# Tuning a minibinder against a bacterial deaminase domain

The target is a bacterial CMP/dCMP-type deaminase domain-containing protein.

Target sequence: MEVINKFALNKEEQKFLSMARNVSCGTFSDRGHRIGCVIKCKNGDLFYGATNVRSRTIGSTCAERMALDQVFFHRNRHPELCVIVGRLPQTDWRRKWSDGEICSPCGVCLETFRQSAQILKLKDVDFLCSSFDGKKILRAKLSELFPTIR

Starting binder: SLYREAKRIYDGFKYGTEDERYLERRARRMAAADPDLQAYVDENAEPIRLSHNVVSHLALAVYRFYEARQ

This is the structural model for those sequences.
Amino acid sequence: MEVINKFALNKEEQKFLSMARNVSCGTFSDRGHRIGCVIKCKNGDLFYGATNVRSRTIGSTCAERMALDQVFFHRNRHPELCVIVGRLPQTDWRRKWSDGEICSPCGVCLETFRQSAQILKLKDVDFLCSSFDGKKILRAKLSELFPTIR
Amino acid sequence: SLYREAKRIYDGFKYGTEDERYLERRARRMAAADPDLQAYVDENAEPIRLSHNVVSHLALAVYRFYEARQ
Repeated sequence: MEVINKFALNKEEQKFLSMARNVSCGTFSDRGHRIGCVIKCKNGDLFYGATNVRSRTIGSTCAERMALDQVFFHRNRHPELCVIVGRLPQTDWRRKWSDGEICSPCGVCLETFRQSAQILKLKDVDFLCSSFDGKKILRAKLSELFPTIR
Repeated sequence: SLYREAKRIYDGFKYGTEDERYLERRARRMAAADPDLQAYVDENAEPIRLSHNVVSHLALAVYRFYEARQ
């Protein structure tokens, strides 16, 4: 996995970043989250999600999980690229919030993607995880983000 | 058991039944007490640091470490 800028991306990938950023406007949060996701499937289908924050984690939905659920709902079997753009609220005690920090999947979403890839017999899934300002992008595979096991 | 404690930490995050700072402290204490777990967490430090929820990602790493060893 590597950190790149937007000029290392091809035109299609840059388009998906722009779409994911626009989708982030659909975020439901009383805490200031803005996280959007676009999943591109092998056949060209696109599925979208935005984070939905509730009072409890179990009732909340990550942008990438919402998009992945739509892949299954529409009976697609080959999610190929997951593009995430987002920012966390500035009151996040964990780290200083900024538009320039990379926004990559949480552990629950990584577990969900791994289980889904196993069910669908996928070799891997590509990820582009961008800061909200688009200046830093993590290019990684699911197998690199998910904790390695021997 | 260590596996069951790791699972409780991860489930505490997943179901929102515990404070995230408390869950992180429990996970960090487990790694501090187990050099092999600490090394595994250090191997995954970059993906964990970049996650939009570090506690979730750390808890997953701790859970998978002991899951693989049961």

Every structure and every shift in binding here is computed, not measured.

## Design 1: V54A/S56F

In binder helix 4, V54 grazes target R94, while S56 hydrogen-bonds to the backbone of target G107 and V108. Bottom line on V54A/S56F: poorer predicted binding, so the starting design remains the baseline.

The model cannot place this variant reliably. Phenylalanine may be too bulky for serine's niche, but either mutation could be responsible.

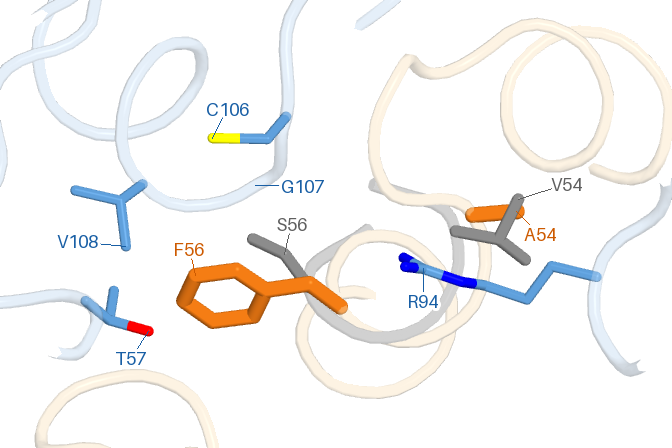
V54A/S56F near target R94, G107 and V108, with old side chains gray, new ones orange and target residues blue. Throughout, dashed lines are the polar contacts of just the one model drawn; the text follows the consensus of the predictions, so the two can differ.

## Design 2: E46D

E46, in binder helix 3, rests against target M1. The E46D variant's predicted grip is about as tight as before, and the baseline stays.

The shorter aspartate hardly reaches M1, suggesting that this contact contributes little.

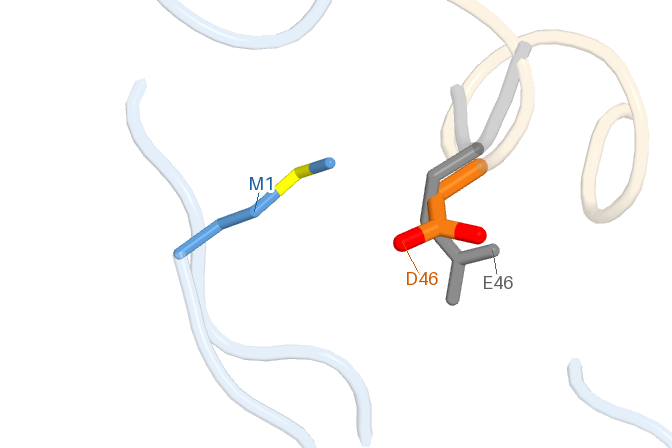
E46D beside target M1.

## Design 3: Y40F

Y40, also in binder helix 3, lies against target P147 and T148 and hydrogen-bonds to the T148 backbone. In a word, the prediction for Y40F is better. It becomes the baseline.

Phenylalanine gives up the hydrogen bond, keeps both neighbors and adds target I149, which also trades binder R64 for F65. This largely nonpolar loop seems to prefer a plain ring.

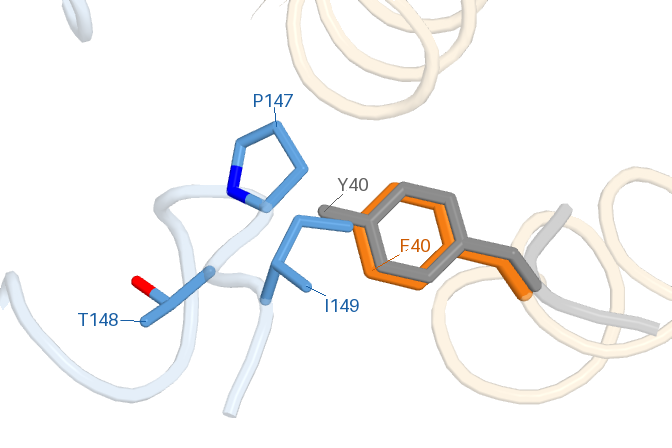
Y40F with target P147, T148 and I149.

## Design 4: L60Y

Binder L60, in helix 4, nestles against target G107, F146 and P147. Relative to the baseline, L60Y is predicted to disfavor complex formation, and it is dropped.

Tyrosine loses F146 and meets target E111. A long ring with a polar tip probably fits this hydrophobic spot less well.

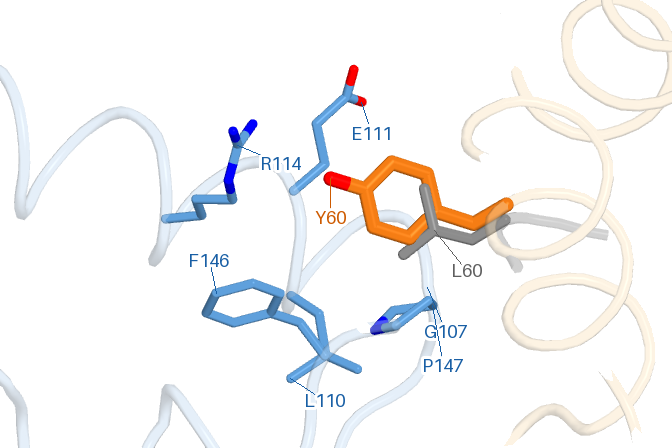
L60Y among target G107, E111, F146 and P147.

## Design 5: Y15W

In binder helix 1, Y15 touches target I58, and its backbone hydrogen-bonds to target R56. Computed for Y15W: essentially unaltered binding. Tyrosine stays.

Tryptophan keeps the backbone bond but lets go of I58, apparently a dispensable contact.

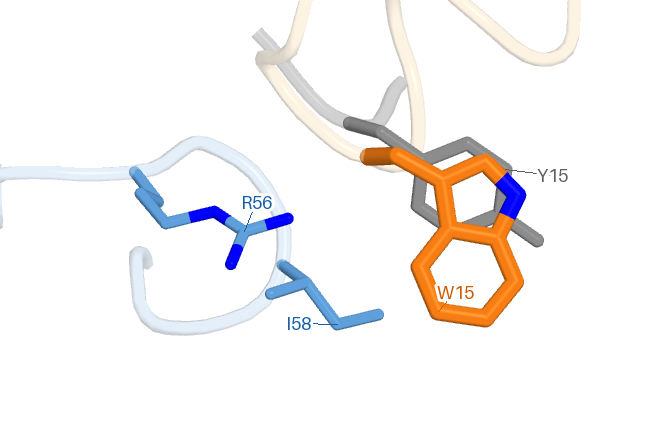
Y15W near target R56 and I58.

## Design 6: E46F

Binder E46, next to target M1, now becomes aromatic. What E46F does, basically, is leave predicted binding as it was, so it is not kept.

Phenylalanine reaches target V3 as well as M1, but extra contact near the chain's end seems to buy little.

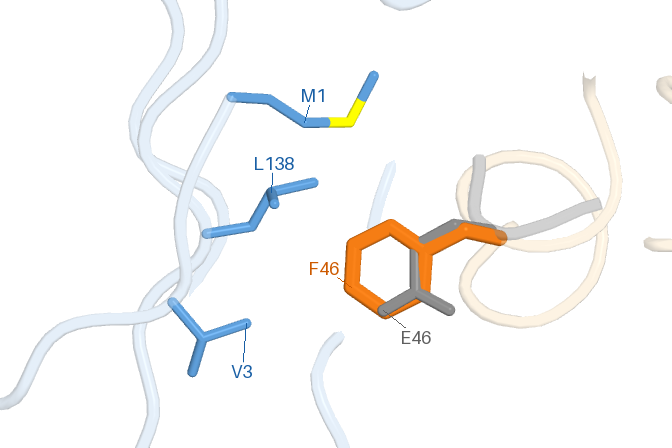
E46F with target M1, V3 and L138.

## Design 7: R21A

R21, in binder helix 2, leans on target W93. Bottom line on R21A: predicted binding is about the same, and the baseline holds.

Alanine still touches W93, and binder N53 gains a hydrogen bond to target R94. Arginine's length and charge appear unnecessary here.

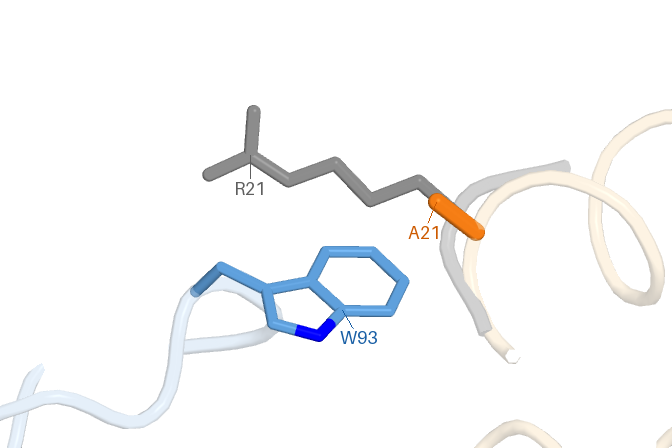
R21A beside target W93.

## Design 8: F40H

Binder F40 covers target P147, T148 and I149. The F40H variant's modelled grip is looser than before, so phenylalanine stays.

Histidine retains P147 and I149 but loses T148. Its smaller, more polar ring is probably a poorer match for the loop.

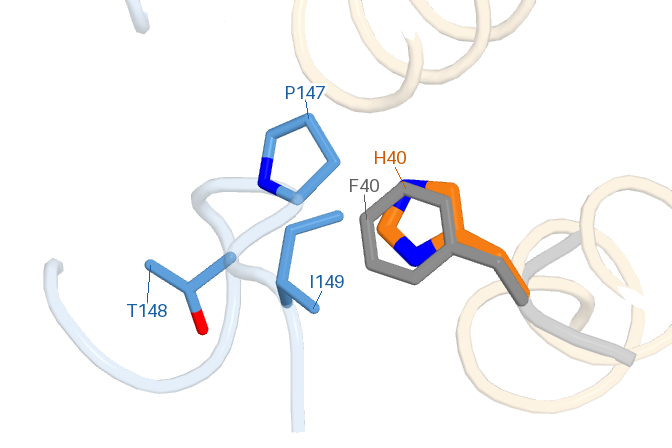
F40H against target P147, T148 and I149.

## Design 9: S51V

S51, in the binder loop between helices 3 and 4, hydrogen-bonds to target S104 through its backbone and to the target P105 backbone through its hydroxyl. Summed up in a word, S51V's prediction is worse. Serine stays.

Valine touches target C106 but makes neither bond, and binder L50 loses its backbone-to-backbone bond with S104. The small hydroxyl likely helps align the two loops.

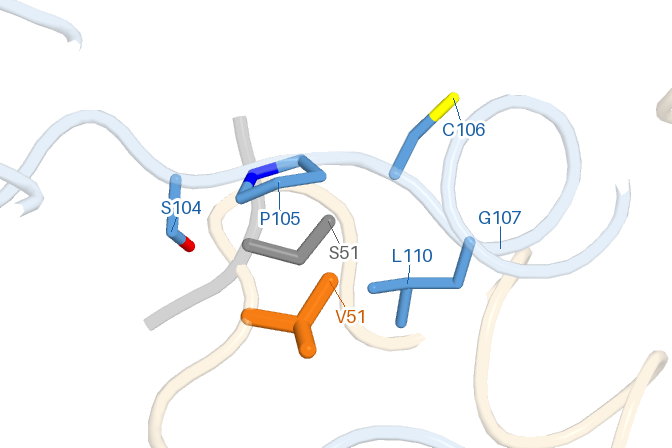
S51V near target S104, P105 and C106.

## Design 10: H52F

Binder loop residue H52 sits among target I35, C62 and C103 through C106, hydrogen-bonding to target E64 and the S104 and C106 backbones. Relative to the baseline, H52F seems to leave modelled complex formation unaffected and is not adopted.

Phenylalanine loses the E64 and C106 bonds, keeps the S104 bond and adds target L88. Nonpolar packing may offset the missing polar contacts.

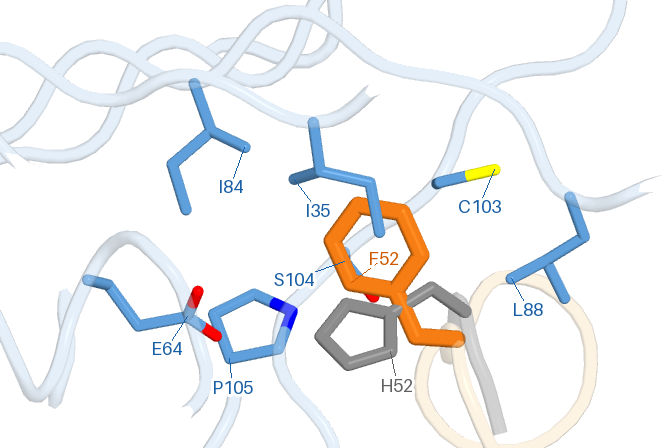
H52F among target I35, E64, L88 and S104.

## Design 11: Y10F

Y10, in binder helix 1, contacts target V108 and E111, hydrogen-bonding to the latter. Computed for Y10F: much tighter binding. It joins Y40F in the baseline.

The ring keeps both neighbors and adds target G107, while binder L50 gains a backbone bond to target R95. Burying a hydroxyl means stripping away water, which may cost more than the E111 bond repays.

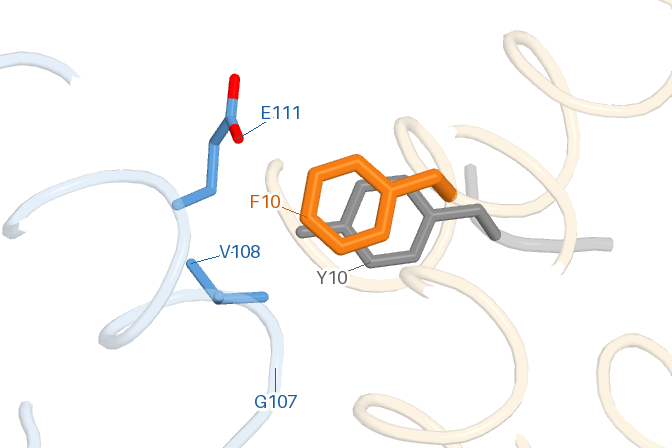
Y10F against target G107, V108 and E111.

## Design 12: H52Y/L60F

Binder H52 bonds to target E64, S104 and C106, while binder L60 touches target G107, L110, F146 and P147. What H52Y/L60F does, basically, is sharply reduce predicted binding. Both are dropped.

Y52 loses the C106 bond, and F60 adds target E111. Most contacts survive, so they explain little. Crowding by either larger side chain is possible.

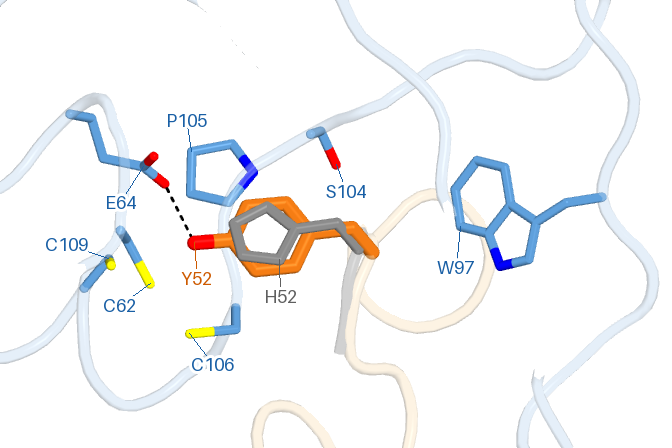
H52Y among target C62, E64, W97 and C106.

## Design 13: F40Q/R49W

In binder helix 3, F40 spans target P147 through I149, and the R49 backbone bonds to target R95. The F40Q/R49W variant's predicted grip is far looser, leaving the baseline in place.

W49 keeps its backbone bond and rests against R95, but Q40 abandons the ring's partners for target R150. Lost hydrophobic packing is a plausible cause, though neither mutation is tested alone.

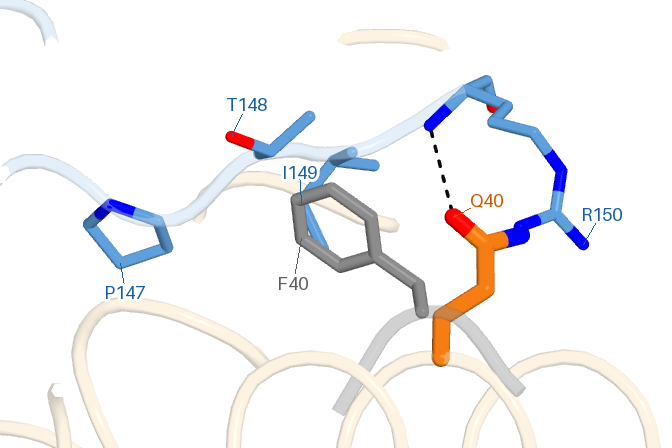
F40Q near target P147 through R150.

## Design 14: N53R

N53, in the binder loop, contacts target R94 and C106. The short verdict on N53R is much worse predicted binding, so asparagine stays.

Arginine retains only C106, and binder E20 loses its salt bridge with R94. The added positive charge may repel that target arginine.

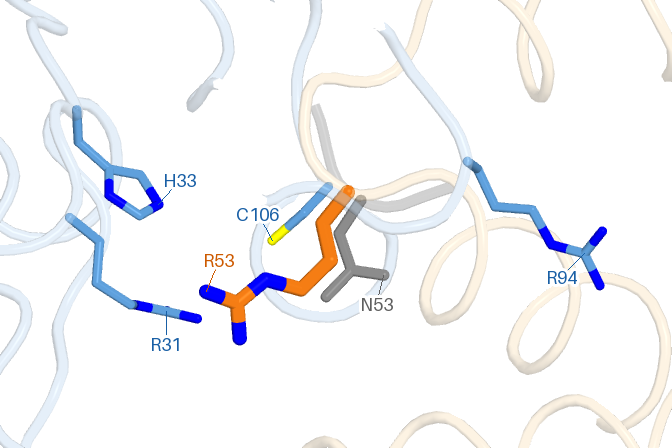
N53R with target R31, H33, R94 and C106.

## Design 15: R21L/A68V

Binder R21 touches target W93, and A68, in binder helix 4, touches target I149. Relative to the baseline, R21L/A68V is expected to disfavor complex formation and is set aside.

L21 keeps W93, while V68 has no lasting partner. The earlier tolerance of R21A hints at valine as the problem, but leucine is not cleared.

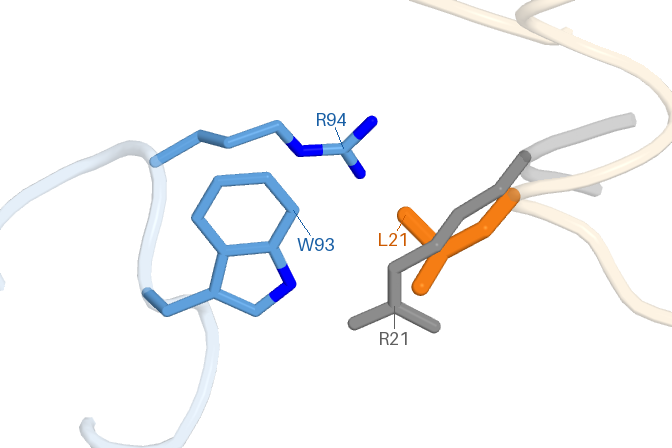
R21L beside target W93 and R94.

## Design 16: F40I/E46D

Binder F40 lies along target P147 through I149, and binder E46 meets target M1. Computed for F40I/E46D: much weaker binding. Neither carries forward.

I40 trades P147 and T148 for target R150, and D46 only brushes M1. Since E46D alone is neutral on an earlier baseline, suspicion falls on isoleucine, which is hydrophobic but lacks a flat face.

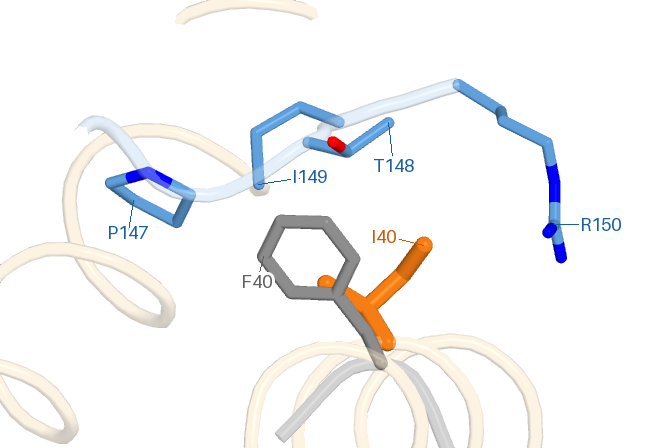
F40I near target P147 through R150.

## Design 17: E24I/E46M

E24, in binder helix 2, skims target W93, while binder E46 contacts target M1. What E24I/E46M does, basically, is reduce predicted binding, so both glutamates stay.

M46 keeps M1, and I24 finds no stable contact. Removing negative charge near target R94 might hurt, but the contacts offer no clear explanation.

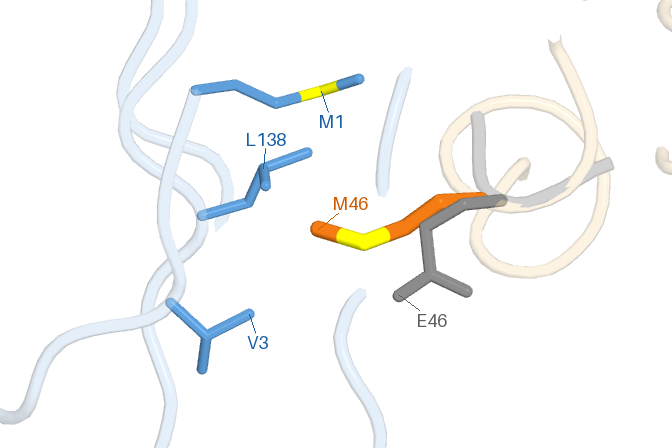
E46M with target M1, V3 and L138.

## Design 18: E67Y

E67, in binder helix 4, just reaches target R114. Bottom line on E67Y, as modelled: it reduces binding. The baseline stands.

Tyrosine makes no persistent contact with the target. Glutamate may supply a loose attraction to R114 that the ring cannot replace.

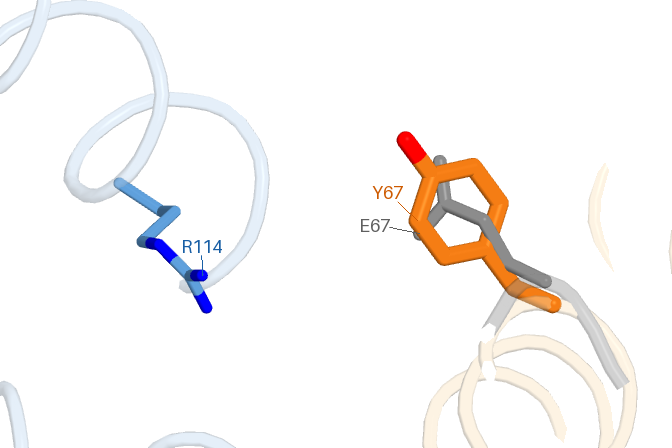
E67Y near target R114.

## Design 19: E24D/R64H

Binder E24 grazes target W93. R64, in binder helix 4, touches target F146 but sits near the similarly charged target R114. Bottom line on E24D/R64H: improved predicted binding, and both enter the baseline.

D24 still grazes W93, H64 keeps F146, and binder N44 gains a bond to the target T148 backbone. A mostly neutral histidine plausibly relieves repulsion, although the two mutations' effects cannot be separated.

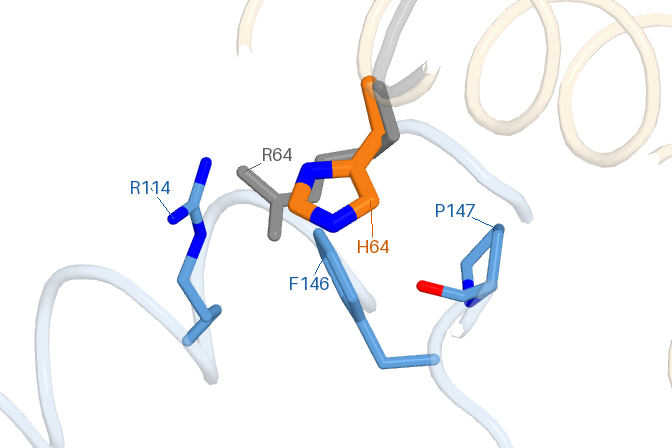
R64H with target R114, F146 and P147.

## What this target wants

The best design overall is design 19, carrying Y10F/E24D/Y40F/R64H. It has a confidently modelled interface and is predicted to bind far better than the start.

Final binder: SLYREAKRIFDGFKYGTEDERYLDRRARRMAAADPDLQAFVDENAEPIRLSHNVVSHLALAVYHFYEARQ

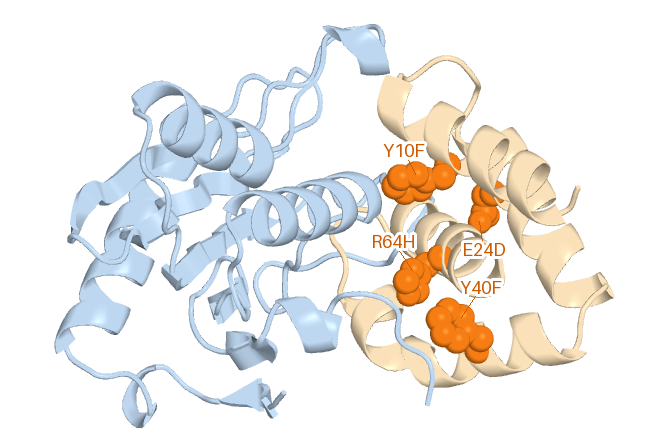
The final complex, with the target pale blue, the binder pale orange and side chains that differ from the start as orange spheres.

The predictions favor phenylalanine at binder position 10, against the target helix bearing G107, V108 and E111, and at position 40, against target P147 through I149. Both outdo tyrosine despite sacrificing a hydrogen bond. Designs with histidine, glutamine or isoleucine at 40 fall behind. At binder position 60, the predictions favor leucine over the aromatic variants tried.

Along target S104 through V108, they favor compact polar residues at binder positions 51, 53 and probably 56. Binder position 52 accepts histidine or phenylalanine, while tyrosine is doubtful. Single mutations at binder positions 15, 21 and 46 change little.

Finally, the predictions suggest keeping binder E67 and avoiding arginine at binder position 53, and probably 64, where it lies near target R94 and R114 respectively.